# Edits to a nanobody against a halobacterial HIT family protein

Target, a HIT family protein from Halobacteria: MSDCVFCEIVADAESAHRLYEDDRTLAVLDDAPAATGHALVVPKAHHETLTDMPGDLASAVFWTVQRVAAGIEDALDPDGVSVVQSNGAAAGQEIGHAHVHVVPRHGDDDVTVSWPDDGEVDAETARRLRDAL

Starting nanobody binder (VHH), numbered sequentially: QVQLVESGGGLVQAGGSLRLSCAASGSISSIFAMGWYRQAPGKQREVVATSFSGLSPVYADSVKGRFTISRDNDKNTVDLQMNNLKPEDTADYYCRARLEEGGVITDKYWGQGTQVTVSS

Co-folded model of the target and the binder:
């Protein structure tokens, strides 16, 4: 019995408005959209976060994201497109199956994607990250 | 490199018709979308009509019923038949193509534009 809403959507072609599908990825309309055309792209295989996915699956997901964003541009002519993917509850992840929001934007919309910008650069953090990569 | 070559613009009286044509040439993989945009003086560029492979075209509300887009995938051309033209259709019309390969979006190209002027 699946506890994952996206796994259920993958298994049931009639549970969401499907936009695009290939062997490994699925795109659907968000059922509580922030804007007209707000889409979600998911891997068909269940992985909780971006870093849990094999690299080739993560690449396939983002190729589908690009295709969906292009389709949104060509079909809806928005002023912009936001692409948002969050990993972990602190980042706002509410569903434990990796999913990418593709959100059409308009100049006067009330959609917000922003960060505070009052932090300082930390050279030691930069060194530690370089060493890990 | 892909080139888009537009033709068919000009001056026409209100109520008249024009047919715009756009031909894509060069190293063309596959066309995801091909269509027409327009930009009137002092306004933002807007979509007029877009043809997707194997799907019904999309039209701006302001042109539905008056304009018809058609695409020839063998020749990589897209035409825009514009009927019952109005002065508010006056704009520079731009062809655009978006390409793909194996389901992956690759490139986007714009034409040089062709002027359509509709006089009252």
């Amino acid at each position: 019995m699946s506890d994952c809403v996206f796994c259920e959507i993958v298994a049931d072609a009639e549970s969401a408005h499907r936009l695009y599908e290939d062997d490994r990825t699925l795109a659907v309309l968000d059922d509580a959209p922030a804007a007209t055309g707000h889409a979600l792209v998911v891997p068909k295989a269940h992985h909780e976060t971006l870093t849990d996915m094999p690299g080739d699956l993560a690449s396939a997901v983002f190729w589908t994201v690009q295709r969906v964003a292009a389709g949104i541009e060509d079909a809806l002519d928005p002023d912009g497109v936001s692409v948002v993917q969050s990993n972990g509850a602190a980042a706002g992840q509410e569903i434990g199956h990796a999913h990418v929001h593709v959100v059409p934007r308009h100049g006067d919309d009330d959609v917000t994607v922003s960060w505070p910008d009052d932090g300082e650069v930390d050279a030691e953090t930069a060194r530690r990250l370089r060493d890990a990569l | 490199q892909v080139q888009l070559v537009e033709s068919g613009g000009g001056l026409v009286q209100a109520g008249g018709s024009l047919r715009l044509s756009c031909a894509a040439s060069g190293s063309i993989s596959s066309i995801f979308a091909m269509g027409w945009y327009r930009q009137a003086p002092g306004k933002q560029r807007e979509v007029v009509a877009t043809s997707f492979s194997g799907l019904s075209p999309v039209y701006a509300d302001s042109v539905k019923g008056r304009f018809t887009i058609s695409r020839d995938n063998d020749k990589n051309t897209v035409d825009l038949q514009m009927n019952n033209l109005k002065p508010e259709d006056t704009a520079d019309y731009y062809c655009r193509a978006r390409l793909e390969e194996g389901g992956v979006i690759t490139d986007k190209y714009w034409g040089q534009g062709t002027q359509v002027t509709v006089s009252s």

All structures and effects on binding were computed, and none was tested experimentally.

## F32N+V104M

The predicted effect of F32N+V104M on binding was strongly unfavorable relative to the starting design, the first baseline. F32 in CDR1 had rested against the target's helical R67, A70 and G71, and V104 in CDR3 against target W63. The candidate had no reliable pose. Small, polar asparagine may have covered the helix poorly, although the edits were not separated.

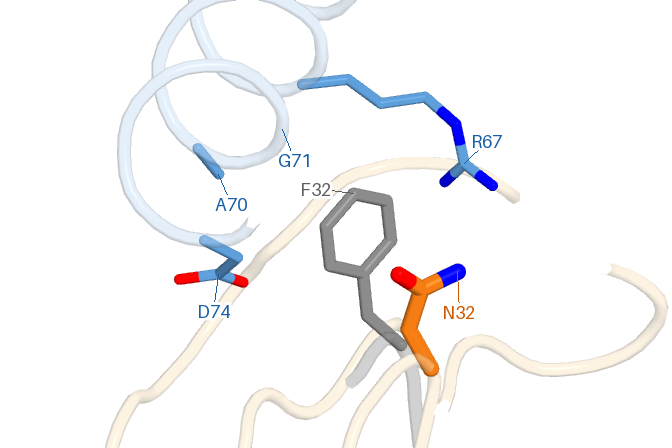
F32N on the baseline pose near target R67, A70, G71 and D74, with the old side chain gray, the new one orange and target residues blue. Here and below, any dashes link polar atoms that lie close in one sampled model; some don't hold up in repeat predictions, and the text doesn't count them.

## T50I

With T50I, predicted binding improved, and this candidate became the baseline. In CDR2, a hydrogen bond to the backbone of target D74 gave way to nonpolar packing against that residue, and the pose shifted. Binder Y37 now bonded to the D74 backbone, while binder F52 and L55 reached target G71 and Y20, respectively. Binder A33 lost its packing on target D74, and binder V47 left target D77. The gain may have reflected this whole rearrangement.

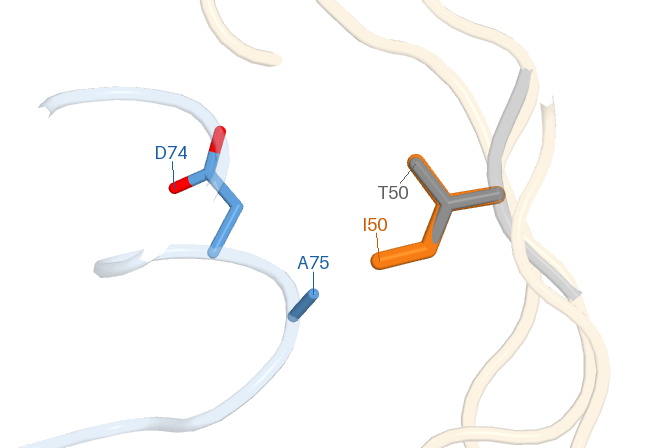
T50I near target D74 and A75, with the old binder overlaid on the new pose.

## R98L

The R98L candidate was expected to bind far more weakly than the baseline. R98 in CDR3 had formed salt bridges with target E73 and D74 and a hydrogen bond to the target A70 backbone. Leucine's side chain can do neither, which probably explained why no dependable pose emerged.

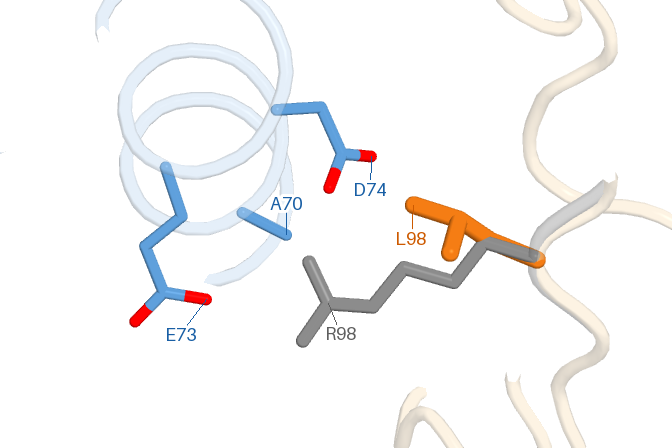
R98L on the baseline pose near target A70, E73 and D74.

## R98Q+I105V

R98Q+I105V severely undermined the modeled interaction, leaving the pose uncertain. Glutamine can donate hydrogen bonds but lacks the charge to pair with target E73 and D74. Valine also shortened a CDR3 side chain that had lain against target R67 and A70, so either edit could have contributed.

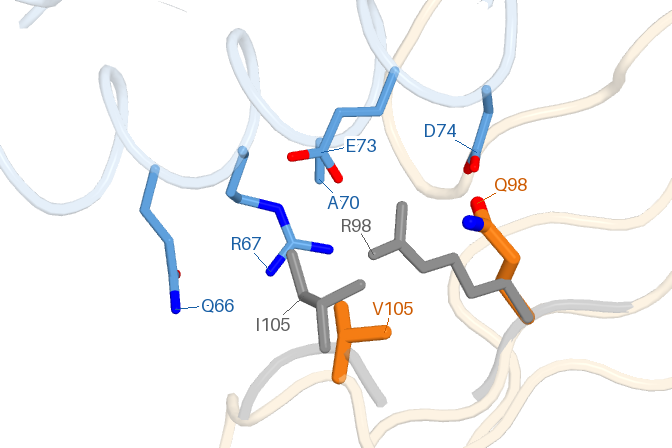
R98Q+I105V on the baseline pose near target Q66, R67, A70, E73 and D74.

## I50S+R98K

The computed effect of I50S+R98K was strongly unfavorable, and no pose was convincing. Serine removed the nonpolar bulk beside target D74. Lysine kept the positive charge but lacked arginine's broad guanidinium group, which can engage several acceptors at once. The pairing left open whether lysine alone would suffice.

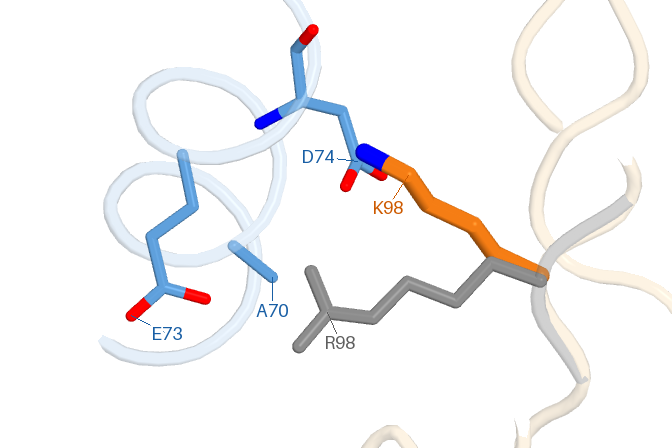
R98K on the baseline pose near target A70, E73 and D74.

## S56D

Under S56D, predicted binding became much worse. S56 in CDR2 had hydrogen-bonded to the backbone of target R18 and, through its own backbone, to that of L19 in a target strand. The candidate could not be placed reliably, perhaps because a carboxylate is poorly accommodated beside backbone carbonyls.

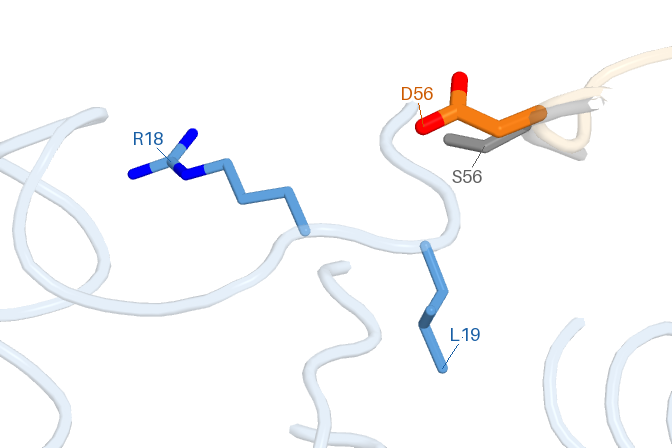
S56D near target R18 and L19.

## S53Q+R98F

For S53Q+R98F, binding was expected to fall far below the baseline's, and the pose was unresolved. The backbone of S53 in CDR2 had hydrogen-bonded to target R67. Phenylalanine again removed the charge facing target E73 and D74, a plausible cause, although glutamine's share was unknown.

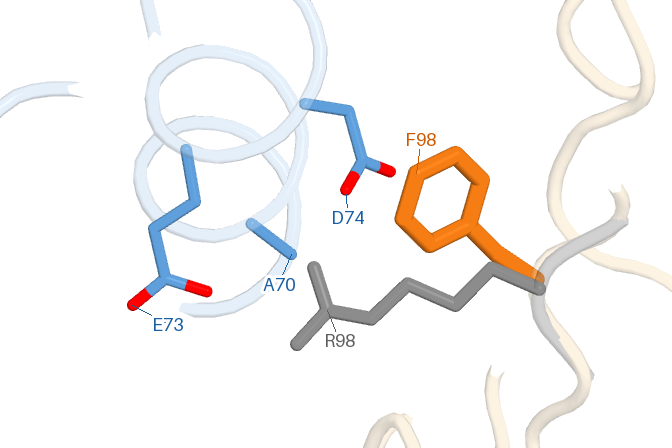
R98F on the baseline pose near target A70, E73 and D74.

## S56A+V104R

S56A+V104R reinforced the predicted interaction, and both edits entered the baseline. Alanine gave up serine's hydrogen bonds and only grazed target L19. V104 had no persistent contact in the preceding baseline, and arginine merely brushed target Q66. These contacts did not explain the gain, and neither edit could be credited alone.

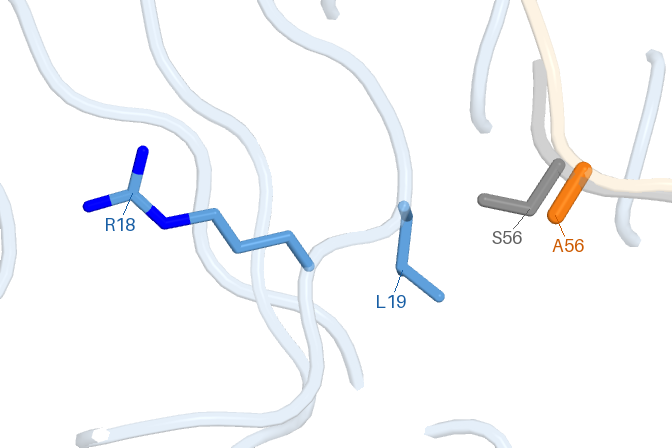
S56A near target R18 and L19.

## G54F+L55F

The predicted effect of G54F+L55F was roughly neutral, so the baseline was kept. In CDR2, G54 had scarcely reached target L19 and Y20, whereas F54 packed against target Y20 and R67. F55 extended leucine's contact with target Y20 to L19, R67 and V68. Broader contact thus brought no evident benefit.

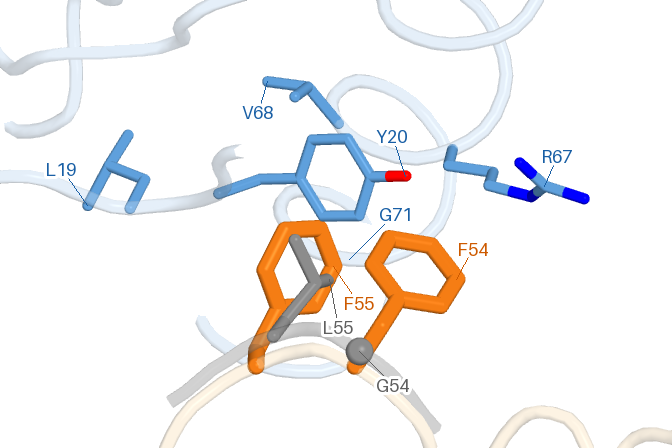
G54F+L55F near target L19, Y20, R67, V68 and G71.

## G54R+K108R

With G54R+K108R, modeled binding stayed about where it was, and neither edit was retained. R54 lay against target Y20 and W63. In CDR3, R108 replaced a marginal contact with target D74 by a salt bridge to E73, and binder I50 gained contact with target A75. The cost of desolvating charged groups may have offset these additions.

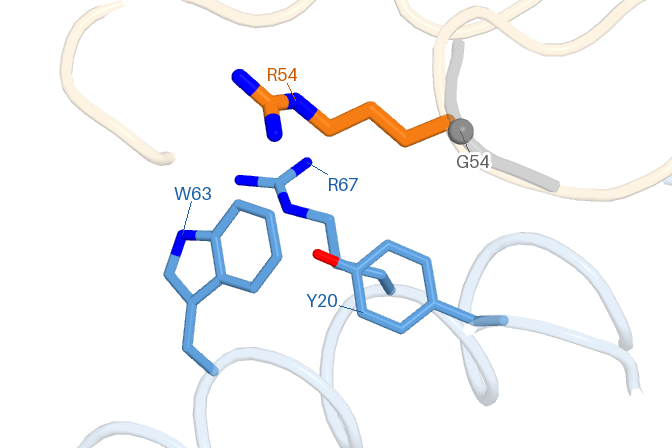
G54R near target Y20, W63 and R67.

## L55F

L55F alone was expected to bind more weakly than the baseline. The ring again touched target L19, Y20, R67 and V68, where leucine had packed only on Y20, so the contacts did not explain the loss. Comparison with G54F+L55F suggested that a ring at binder position 54 had compensated for it.

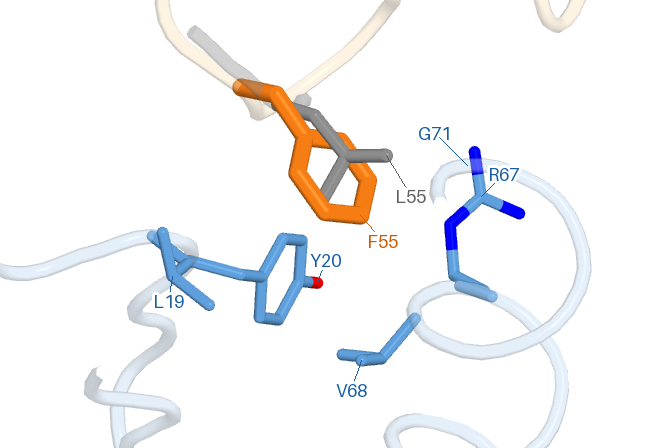
L55F near target L19, Y20, R67, V68 and G71.

## V58I+R104W

V58I+R104W greatly weakened the computed interaction, and no trustworthy pose remained. V58 in CDR2 had sat against target A75, while R104 had only skimmed target Q66. Both edits added bulk, so crowding was possible, but the responsible site was not identified.

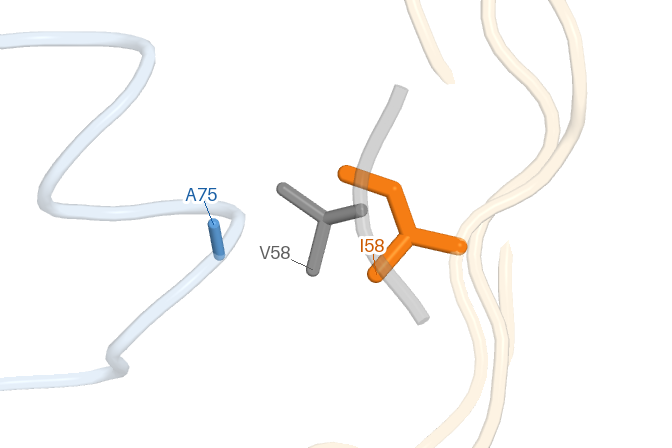
V58I near target A75.

## F32L+A56P

The modeled effect of F32L+A56P was strongly unfavorable, with no reliable placement. Leucine removed the flat ring covering target R67, A70 and G71. Proline, introduced beside target L19, restricts the backbone and may have distorted CDR2. Either could have accounted for the loss.

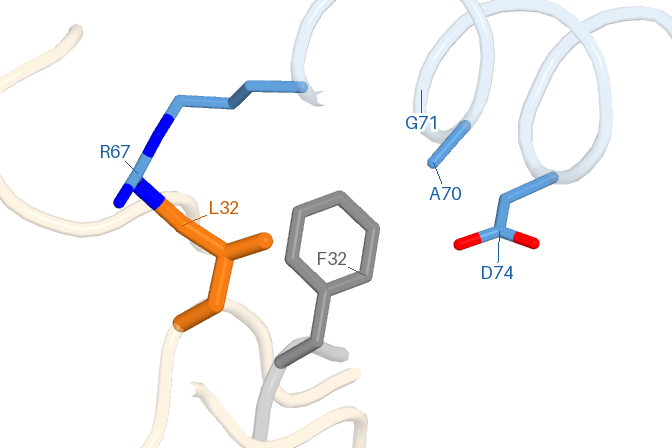
F32L near target R67, A70, G71 and D74.

## G54Y+L55F

With G54Y+L55F, predicted binding improved, and the pair joined the baseline. Where glycine had made almost no contact, Y54 packed against target Y20, W63 and R67. F55 met target Y20, R67, V68 and G71. Because L55F alone had been unfavorable and G54F+L55F neutral, tyrosine made the difference when F55 was present. Its reach to target W63 alongside R67 may have been the reason, although G54Y was not tested alone.

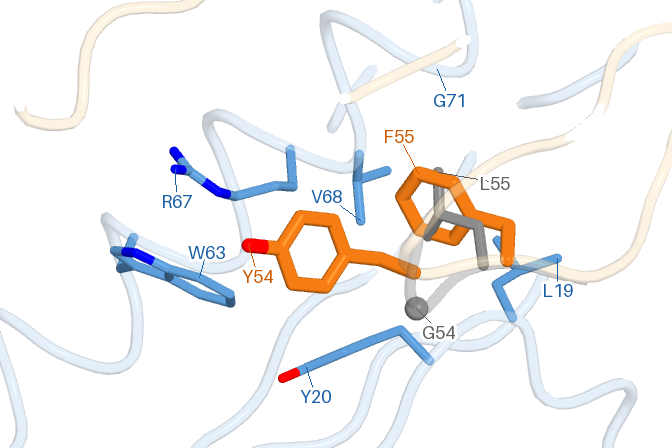
G54Y+L55F near target L19, Y20, W63, R67, V68 and G71.

## A33S+G102E

The A33S+G102E candidate was expected to bind on par with the baseline and was not adopted. In CDR1, serine turned a faint contact with target D74 into a hydrogen bond, which may simply have replaced one to water. Position 102 in CDR3 made no lasting target contact as glycine or glutamate.

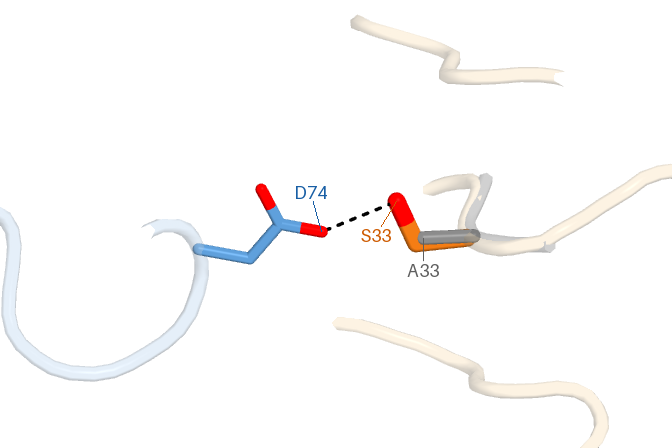
A33S near target D74.

## F55R

F55R sharply undermined the predicted interaction and left no credible pose. Phenylalanine had occupied a largely nonpolar patch formed by target Y20, R67, V68 and G71. Arginine probably suited it poorly, bringing a positive charge that could be both partly buried and close to target R67.

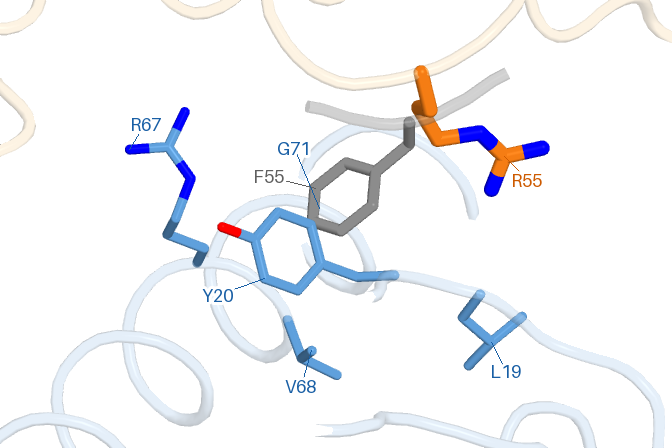
F55R near target L19, Y20, R67, V68 and G71.

## Final design and target preferences

The best design carried T50I+G54Y+L55F+S56A+V104R. It had a confidently modeled interface and was predicted to bind far better than the starting design.

Final sequence: QVQLVESGGGLVQAGGSLRLSCAASGSISSIFAMGWYRQAPGKQREVVAISFSYFAPVYADSVKGRFTISRDNDKNTVDLQMNNLKPEDTADYYCRARLEEGGRITDKYWGQGTQVTVSS

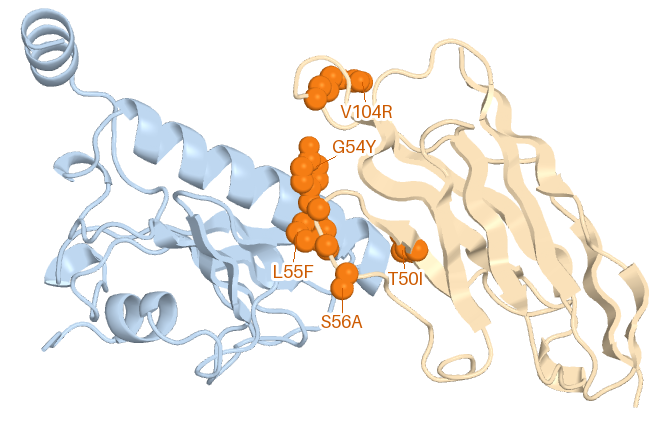
The final complex, with the target pale blue, the binder pale orange and side chains differing from the start as orange spheres.

The predictions favored a binder that covered the target helix from W63 to A75 and the nearby strand residue Y20. The acidic target pair E73 and D74 called for arginine at binder position 98, accompanied by binder R96 on D74, while binder E100 paired with target R67. Nonpolar contact came from binder F32, I50, F52, V58 and I105 along the helix, with isoleucine preferred over threonine at position 50. Binder Y54 and F55 were favored as a pair over target Y20 and R67, and small, uncharged residues were tolerated at binder position 56.

The predictions argued against leucine at binder position 98, arginine at 55, aspartate at 56, and F55 beside G54. Other replacements of R98, replacements of F32, proline at 56 and added bulk at 58 or 104 also fared poorly, but only in paired edits. Extra polar contacts from binder positions 33 and 108 brought no evident predicted gain in the combinations tried.